# Designing a nanobody against a MoaD/ThiS family protein

The target is a MoaD/ThiS family protein from Fusobacterium.

Target sequence: MKINVKYLTKVQKVLGKKKEEFEIEQETDIKSFIENYLLKKHRELKDVFFSNGSYNEEILIFLNDNQETIEGSAKLGEGDNLTFMVAISGG

Starting nanobody sequence: EVQLVESGGGVVQPGGSLRLSCAASGFTSGYEADYWYRQAAGIERELIASIDANGRLKYVDSVKGRFTISRDNSENTMYLQMNSLRAEDTGLYYCARFTFTGSLWGLDDDAVRTYWGQGTLVTVSS

In silico complex, binder last:
């Protein structure tokens, strides 16, 4: 299954990419995707997604333009668009 | 034109309560997520509470059970109810709004925006 990923704000700046395609073996929830695909491929995002051993509360996640949570039950499938960003970046 | 204006700060004794308001004006329709931050002297601004476009609420541990964020869309105003106040709650309280319009897939970074209020001072002192 192919998942289209878009990066905005601090996530895009740390990674240096705007968009990326991932191949996943089966339907996966958002938390498992982050841990098993995204952060496995892009170790530099670990400090963006985690703060003091827990998920960064300023991370916003959108599945097909619908806001989702990391611990939510939403499943990723073929052709889905997943967007990651940090809502408030420094200042 | 676009503004967030905080109000409701003041001096209160430990154990007391305050209700902060954040009045929004000049925003167009779109995605809106609203945040409360606070800043004590000599410390970086910290997130304390949020309400997203779907009404989902989040709080940091230090304020859970004591603070409640809410939003009245008919008045374009967000609130922070602060109960059981402590000396360590003293600081400048800022509201912020994260916003964008349209579909995310076509957006660049400059199409998403964060707006800040001026801050309202809360002093918890005996």
């Amino acid at each position: 299954m192919k998942i289209n990923v878009k990066y905005l704000t601090k996530v895009q700046k740390v990674l240096g990419k705007k968009k990326e395609e991932f191949e996943i073996e089966q339907e996966t929830d958002i938390k498992s995707f982050i841990e098993n695909y995204l952060l496995k491929k892009h170790r530099e995002l670990k400090d963006v997604f985690f703060s003091n051993g827990s998920y960064n509360e300023e991370i916003l996640i959108f599945l097909n333009d619908n806001q989702e949570t990391i611990e939510g039950s939403a499943k990723l499938g073929e052709g889905d668009n997943l967007t990651f960003m940090v809502a408030i970046s420094g200042g | 034109e676009v503004q967030l204006v905080e109000s409701g700060g003041g001096v209160v004794q430990p154990g007391g309560s305050l209700r902060l308001s954040c009045a929004a004006s000049g925003f167009t329709s779109g995605y809106e997520a609203d945040y409360w931050y606070r800043q004590a002297a000599g410390i970086e601004r910290e997130l304390i509470a949020s309400i997203d476009a779907n009404g989902r609420l989040k709080y940091v541990d230090s304020v859970k059970g004591r603070f409640t964020i809410s939003r009245d869309n008919s008045e374009n105003t967000m609130y922070l109810q602060m109960n059981s106040l402590r000396a360590e709650d003293t600081g400048l309280y800022y509201c912020a709004r994260f916003t964008f319009t349209g579909s995310l897939w076509g957006l660049d970074d400059d199409a998403v925006r964060t707006y800040w209020g001026q801050g309202t001072l809360v002093t918890v002192s005996s």

Every structure and binding outcome here is computed rather than measured.

## The CDR1 and CDR3 contacts

Problem: Does the nanobody's Tyr35→Met/Trp105→Leu variant show enhanced affinity over the starting design?

Solution: No, predicted affinity is diminished. Tyr35 originally rests on target Ala87 and Ile88, while Trp105 covers target Asn4, Val5, Lys6, Lys19 and Asn81. The candidate cannot be placed reliably, and losing either ring could be responsible.

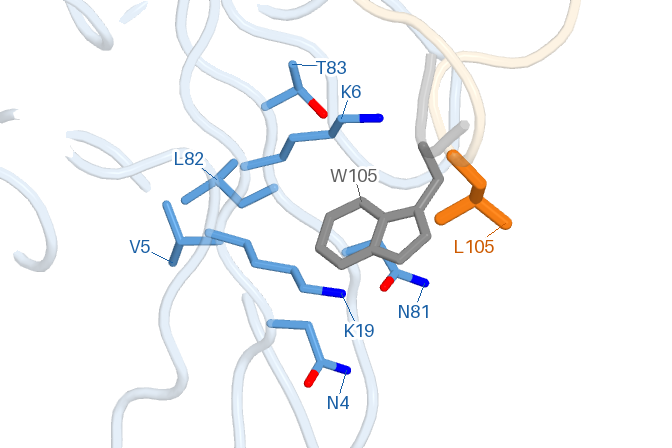
Trp105→Leu, with the old side chain gray, the new one orange, and target residues including Asn4, Lys6 and Lys19 blue. Throughout, dashed lines are the polar contacts of just the one model drawn; the discussion ignores those that don't recur across predictions.

Problem: How does Phe98→Tyr/Gly106→Tyr look for binding?

Solution: Poor; predicted binding deteriorates. Phe98 lies against target Leu60, Met85 and Ala87, and Gly106 grazes target Lys6. With no dependable model of the candidate, a buried hydroxyl and crowding in the loop both remain possible causes.

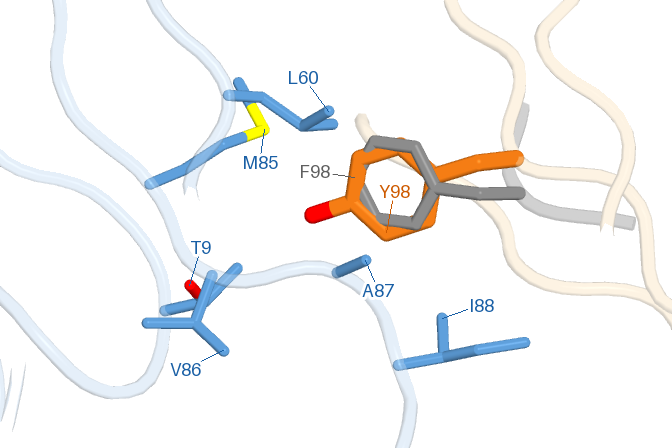
Phe98→Tyr beside target Leu60, Met85 and Ala87.

Problem: Will the target be bound less tightly after Gly106→Glu/Thr114→Ser?

Solution: No, more tightly in the prediction, and both substitutions are kept. Ser114 retains threonine's hydrogen bond to the target's Ala87 backbone but loses its packing on Ile88, and binder Asp52 stops packing against target Gln67. Glu106, like glycine, only brushes target Lys6. Charge attraction might help, but the contacts do not explain the gain.

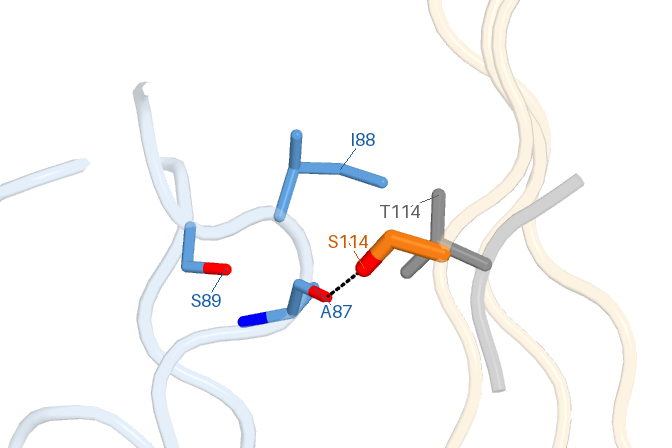
Thr114→Ser near target Ala87, Ile88 and Ser89.

Problem: Does Phe98→Arg/Asp108→Met enhance affinity over the best design so far?

Solution: No, computed affinity is greatly diminished. Phe98 sits among target Thr9, Leu60, Met85, Ala87 and Ile88, whereas Asp108 hardly reaches target Leu8 and Lys18. No trustworthy complex emerges, plausibly because arginine brings charge into a largely nonpolar patch.

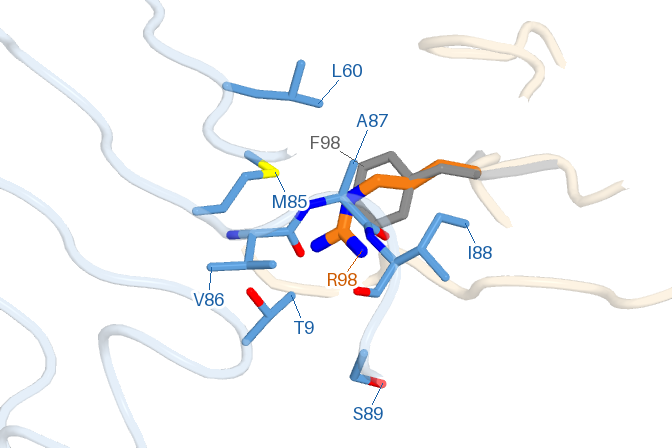
Phe98→Arg laid onto the earlier design's pose, near target Leu60, Met85 and Ile88.

Problem: How does Tyr31→Leu/Leu107→Val look for binding?

Solution: Very poor; modelled binding deteriorates sharply. Tyr31 contacts target Leu60, Phe62 and Gln67, hydrogen-bonding to the glutamine, and Leu107's backbone bonds to target Lys6. The candidate's placement is uncertain. Leucine lacks tyrosine's ring and hydroxyl, though valine could also distort the loop.

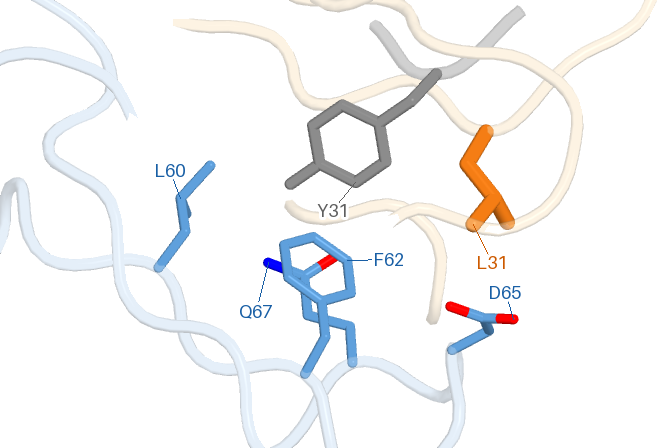
Tyr31→Leu beside target Leu60, Phe62 and Gln67.

Problem: Will the target be bound less tightly after Phe98→Ile/Leu104→Gln?

Solution: Yes, far less tightly, by prediction. Beforehand, Phe98 covers the patch around target Met85, while Leu104 meets target Phe62 and bonds through its backbone to target Lys6. Lost hydrophobic packing is a likely cause, although no reliable structure shows it.

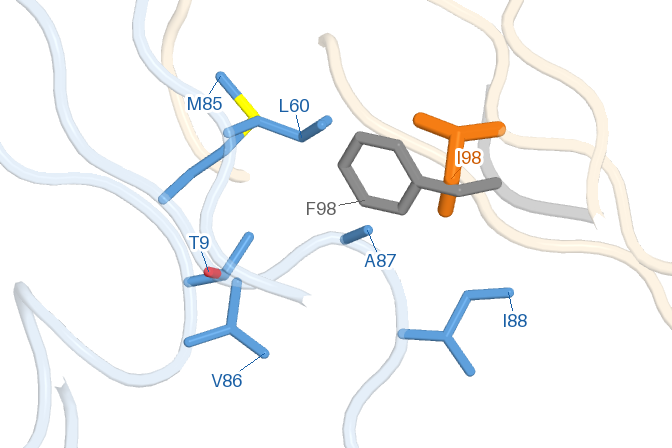
Phe98→Ile among target Leu60, Met85 and Ala87.

## CDR2 and the surface around target Gln67

Problem: Does Lys58→Arg/Ser103→Pro enhance affinity over the best design so far?

Solution: Yes, predicted affinity is enhanced, and both substitutions carry forward. Arg58 preserves lysine's salt bridge to target Glu57, and neither residue at 103 holds a steady contact. Binder Asp52 regains packing on target Gln67, while Leu104 loses its bond to target Lys6. Proline may stiffen CDR3, but the contacts offer no clear explanation.

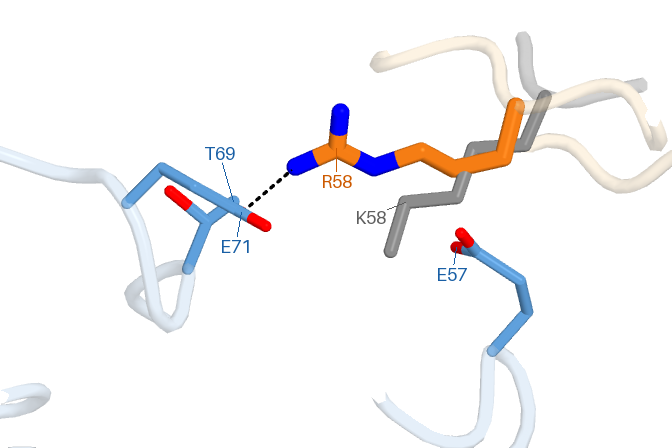
Lys58→Arg near target Glu57, Thr69 and Glu71.

Problem: How does Tyr31→Trp/Ala96→Gly look for binding?

Solution: Poor; computed binding deteriorates. Trp31 still covers target Leu60, Phe62 and Gln67 but lacks tyrosine's hydrogen bond to Gln67. Gly96 only skims target Ile88, against which alanine packs. Either loss could matter.

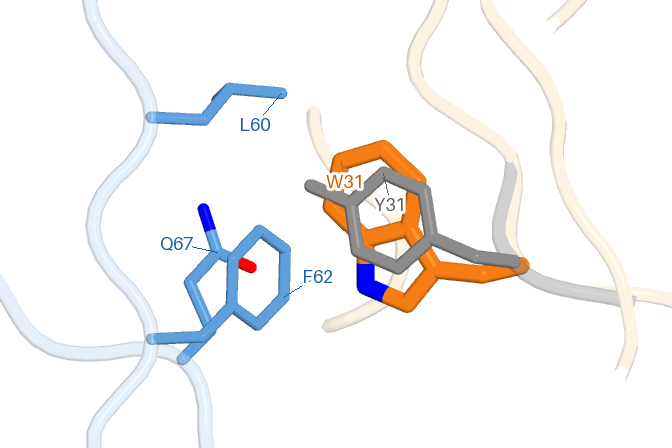
Tyr31→Trp beside target Leu60, Phe62 and Gln67.

Problem: Will the target be bound less tightly after Tyr35→Asn/Ala53→Arg?

Solution: Yes, much weaker binding is expected. Tyr35 leans on target Ala87 and Ile88, and Ala53 just reaches target Gln67. The candidate has no convincing placement. Asparagine may be too small and polar, or arginine too bulky.

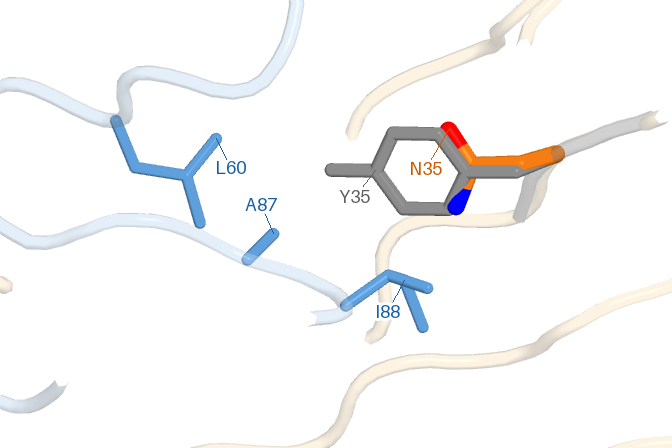
Tyr35→Asn laid onto the earlier design's pose, near target Leu60, Ala87 and Ile88.

Problem: Does Ala53→Gly/Leu104→Ile enhance affinity over the best design so far?

Solution: Yes, modelled affinity is enhanced, and both substitutions stay. Position 53 still only grazes target Gln67. Ile104 keeps leucine's packing on target Phe62 and Thr83, adds packing on Asp65, and makes backbone hydrogen bonds to target Lys6 and Asp65. Its branching may seat the loop better, though glycine's contribution cannot be separated.

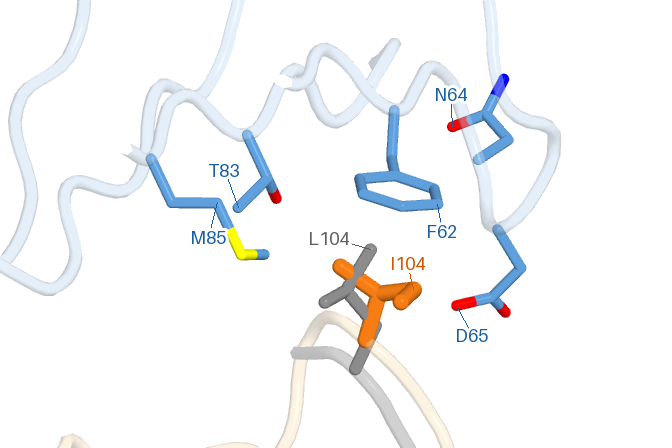
Leu104→Ile among target Phe62, Asp65 and Thr83.

## Contacts at target Ile88 and Thr69

Problem: How does Ser114→Asn look for binding?

Solution: Unremarkable, with predicted binding essentially unchanged, so serine stays. The hydrogen bond moves from the backbone of target Ala87 to that of Ile88, against which asparagine also packs. Either small polar side chain seems adequate.

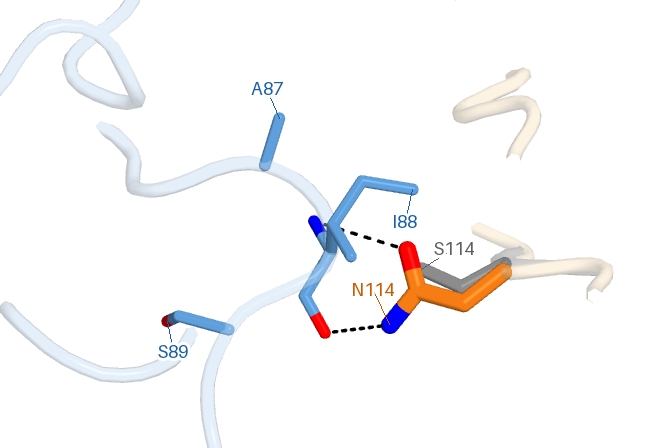
Ser114→Asn near target Ala87, Ile88 and Ser89.

Problem: Will the target be bound less tightly after Arg56→Lys?

Solution: No, about equally tightly in the model, and arginine is retained. Both long side chains rest on target Thr69. Binder Gly53 and Asn54 gain hydrogen bonds to target Gln67 without evident benefit.

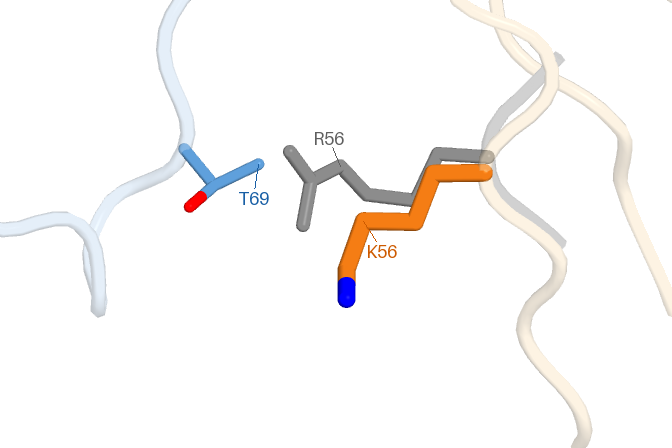
Arg56→Lys beside target Thr69.

## CDR3 across the target's strands

Problem: Does Phe98→Ile/Ile104→Lys enhance affinity over the best design so far?

Solution: No, predicted affinity is greatly diminished. Ile98 keeps target Ala87 and Ile88 but loses Thr9, Leu60 and Met85. Lys104 retains only the packing on target Phe62, and the backbone bonds disappear. Binder Tyr31 also loses target Leu60, Phe62 and its bond to Gln67, suggesting that these contacts support one another.

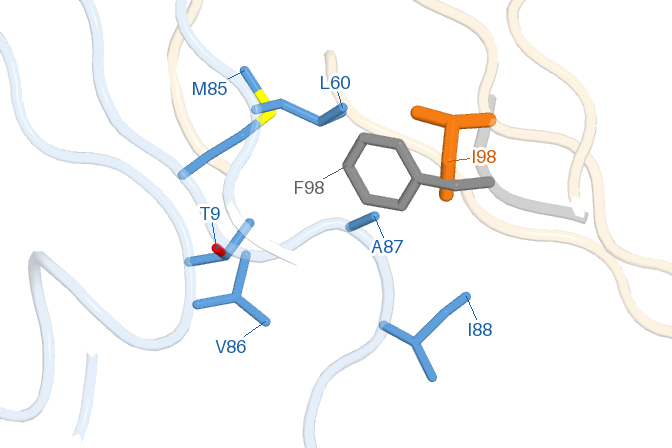
Phe98→Ile near target Thr9, Leu60, Met85 and Ile88.

Problem: How does Val112→Leu look for binding?

Solution: Promising: predicted binding improves, and leucine is kept. Valine scarcely meets target Thr9, whereas the longer leucine packs against target Leu8, probably covering this nonpolar spot better. Binder Ile104 takes over from Leu107 on Leu8, and Phe98 leaves Thr9. Binder Gly53 and Asn54 gain bonds to target Gln67, but these also appear with Arg56→Lys, so they are a less likely cause.

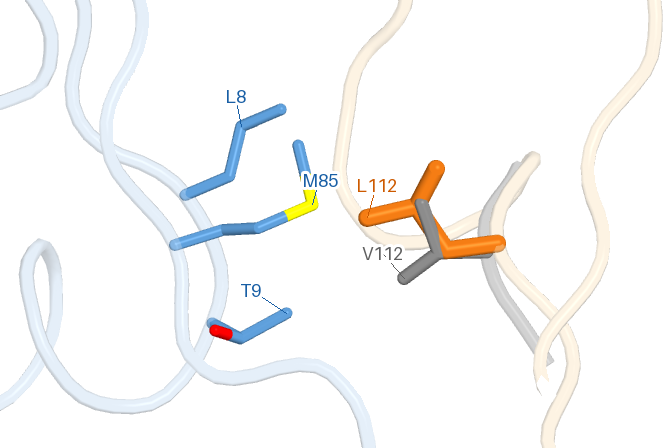
Val112→Leu beside target Leu8, Thr9 and Met85.

Problem: Will the target be bound less tightly after Arg56→Thr/Phe98→Trp?

Solution: No, about equally tightly by computation, and neither substitution is adopted. Thr56 gives up arginine's contact with target Thr69. Trp98 keeps target Met85, Ala87 and Ile88, trading Leu60 for Thr9 and Gly91. A larger ring appears tolerable, although the substitutions could offset each other.

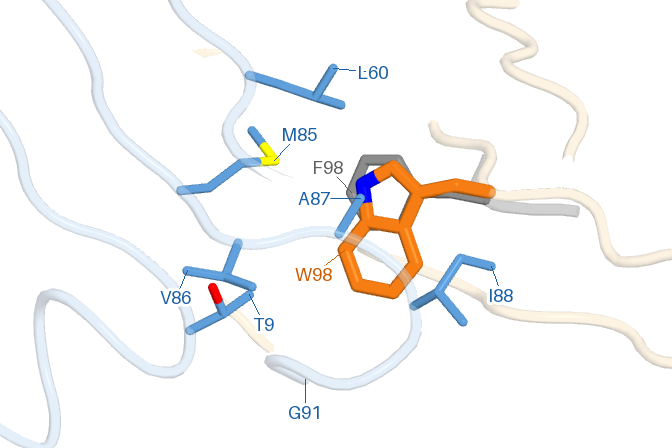
Phe98→Trp among target Thr9, Met85, Ile88 and Gly91.

Problem: Does Phe98→Arg/Leu107→Gln enhance affinity over the best design so far?

Solution: No, expected affinity is severely diminished. Arg98 abandons phenylalanine's hydrophobic patch and merely brushes target Ile88, while Gln107 preserves the backbone bond to target Lys6. The binder shifts: CDR1 finds new contacts with target Leu60, Asp65 and Gln67, but its Tyr31 loses the packing on Leu60 and Phe62 and its side-chain hydrogen bond. Charge at 98 is again the likelier cause.

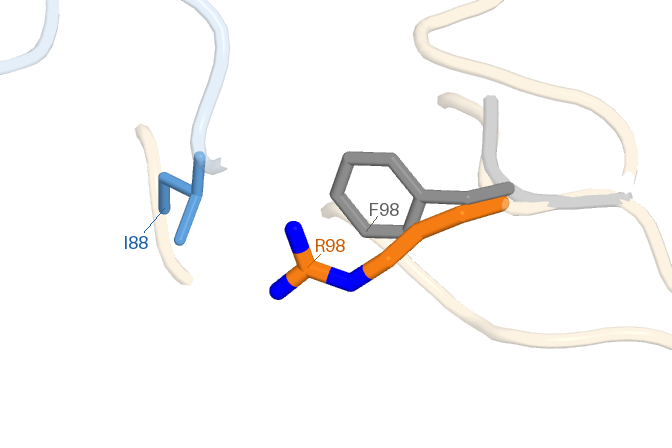
Phe98→Arg near target Ile88, with the old binder laid onto the new pose.

## The whole interface

The best design overall carries Ala53→Gly/Lys58→Arg/Ser103→Pro/Leu104→Ile/Gly106→Glu/Val112→Leu/Thr114→Ser. It is predicted to bind far better than the starting design, with a confidently modelled interface.

Final sequence: EVQLVESGGGVVQPGGSLRLSCAASGFTSGYEADYWYRQAAGIERELIASIDGNGRLRYVDSVKGRFTISRDNSENTMYLQMNSLRAEDTGLYYCARFTFTGPIWELDDDALRSYWGQGTLVTVSS

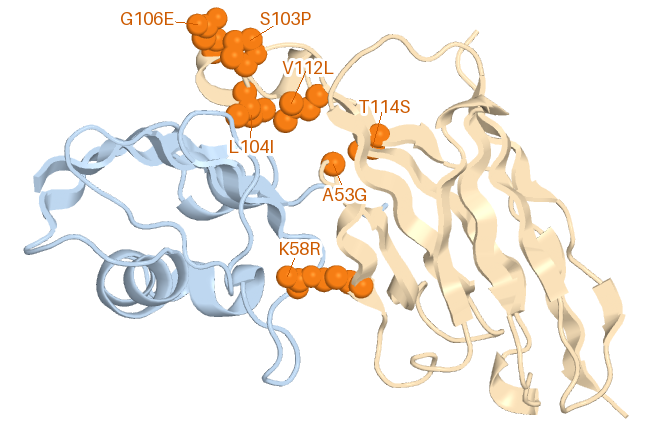
The final complex, with the target pale blue, the binder pale orange, and side chains that differ from the start as orange spheres.

The predictions favor aromatic and aliphatic side chains over the target's nonpolar surface: binder Tyr31 and Phe100 on target Phe62, Phe98 on target Leu60 and Met85, Tyr35, Tyr37 and Trp116 on target Ile88, and Ile104 and Leu112 on target Leu8. Binder Trp105 covers the strand around target Lys6. Only Leu112's benefit is shown by a lone substitution.

Around that packing, the favored designs keep Tyr31's hydrogen bond to target Gln67, CDR3 backbone bonds to target Lys6 and Asp65, and a positive residue at binder position 58 facing target Glu57. Binder position 56 accepts arginine or lysine, and 114 serine or asparagine.

The predictions disfavor candidates that remove the rings at binder positions 31, 35, 98 or 105, put charge at 98, or make 104 polar or charged, though each of these warnings rests on paired substitutions.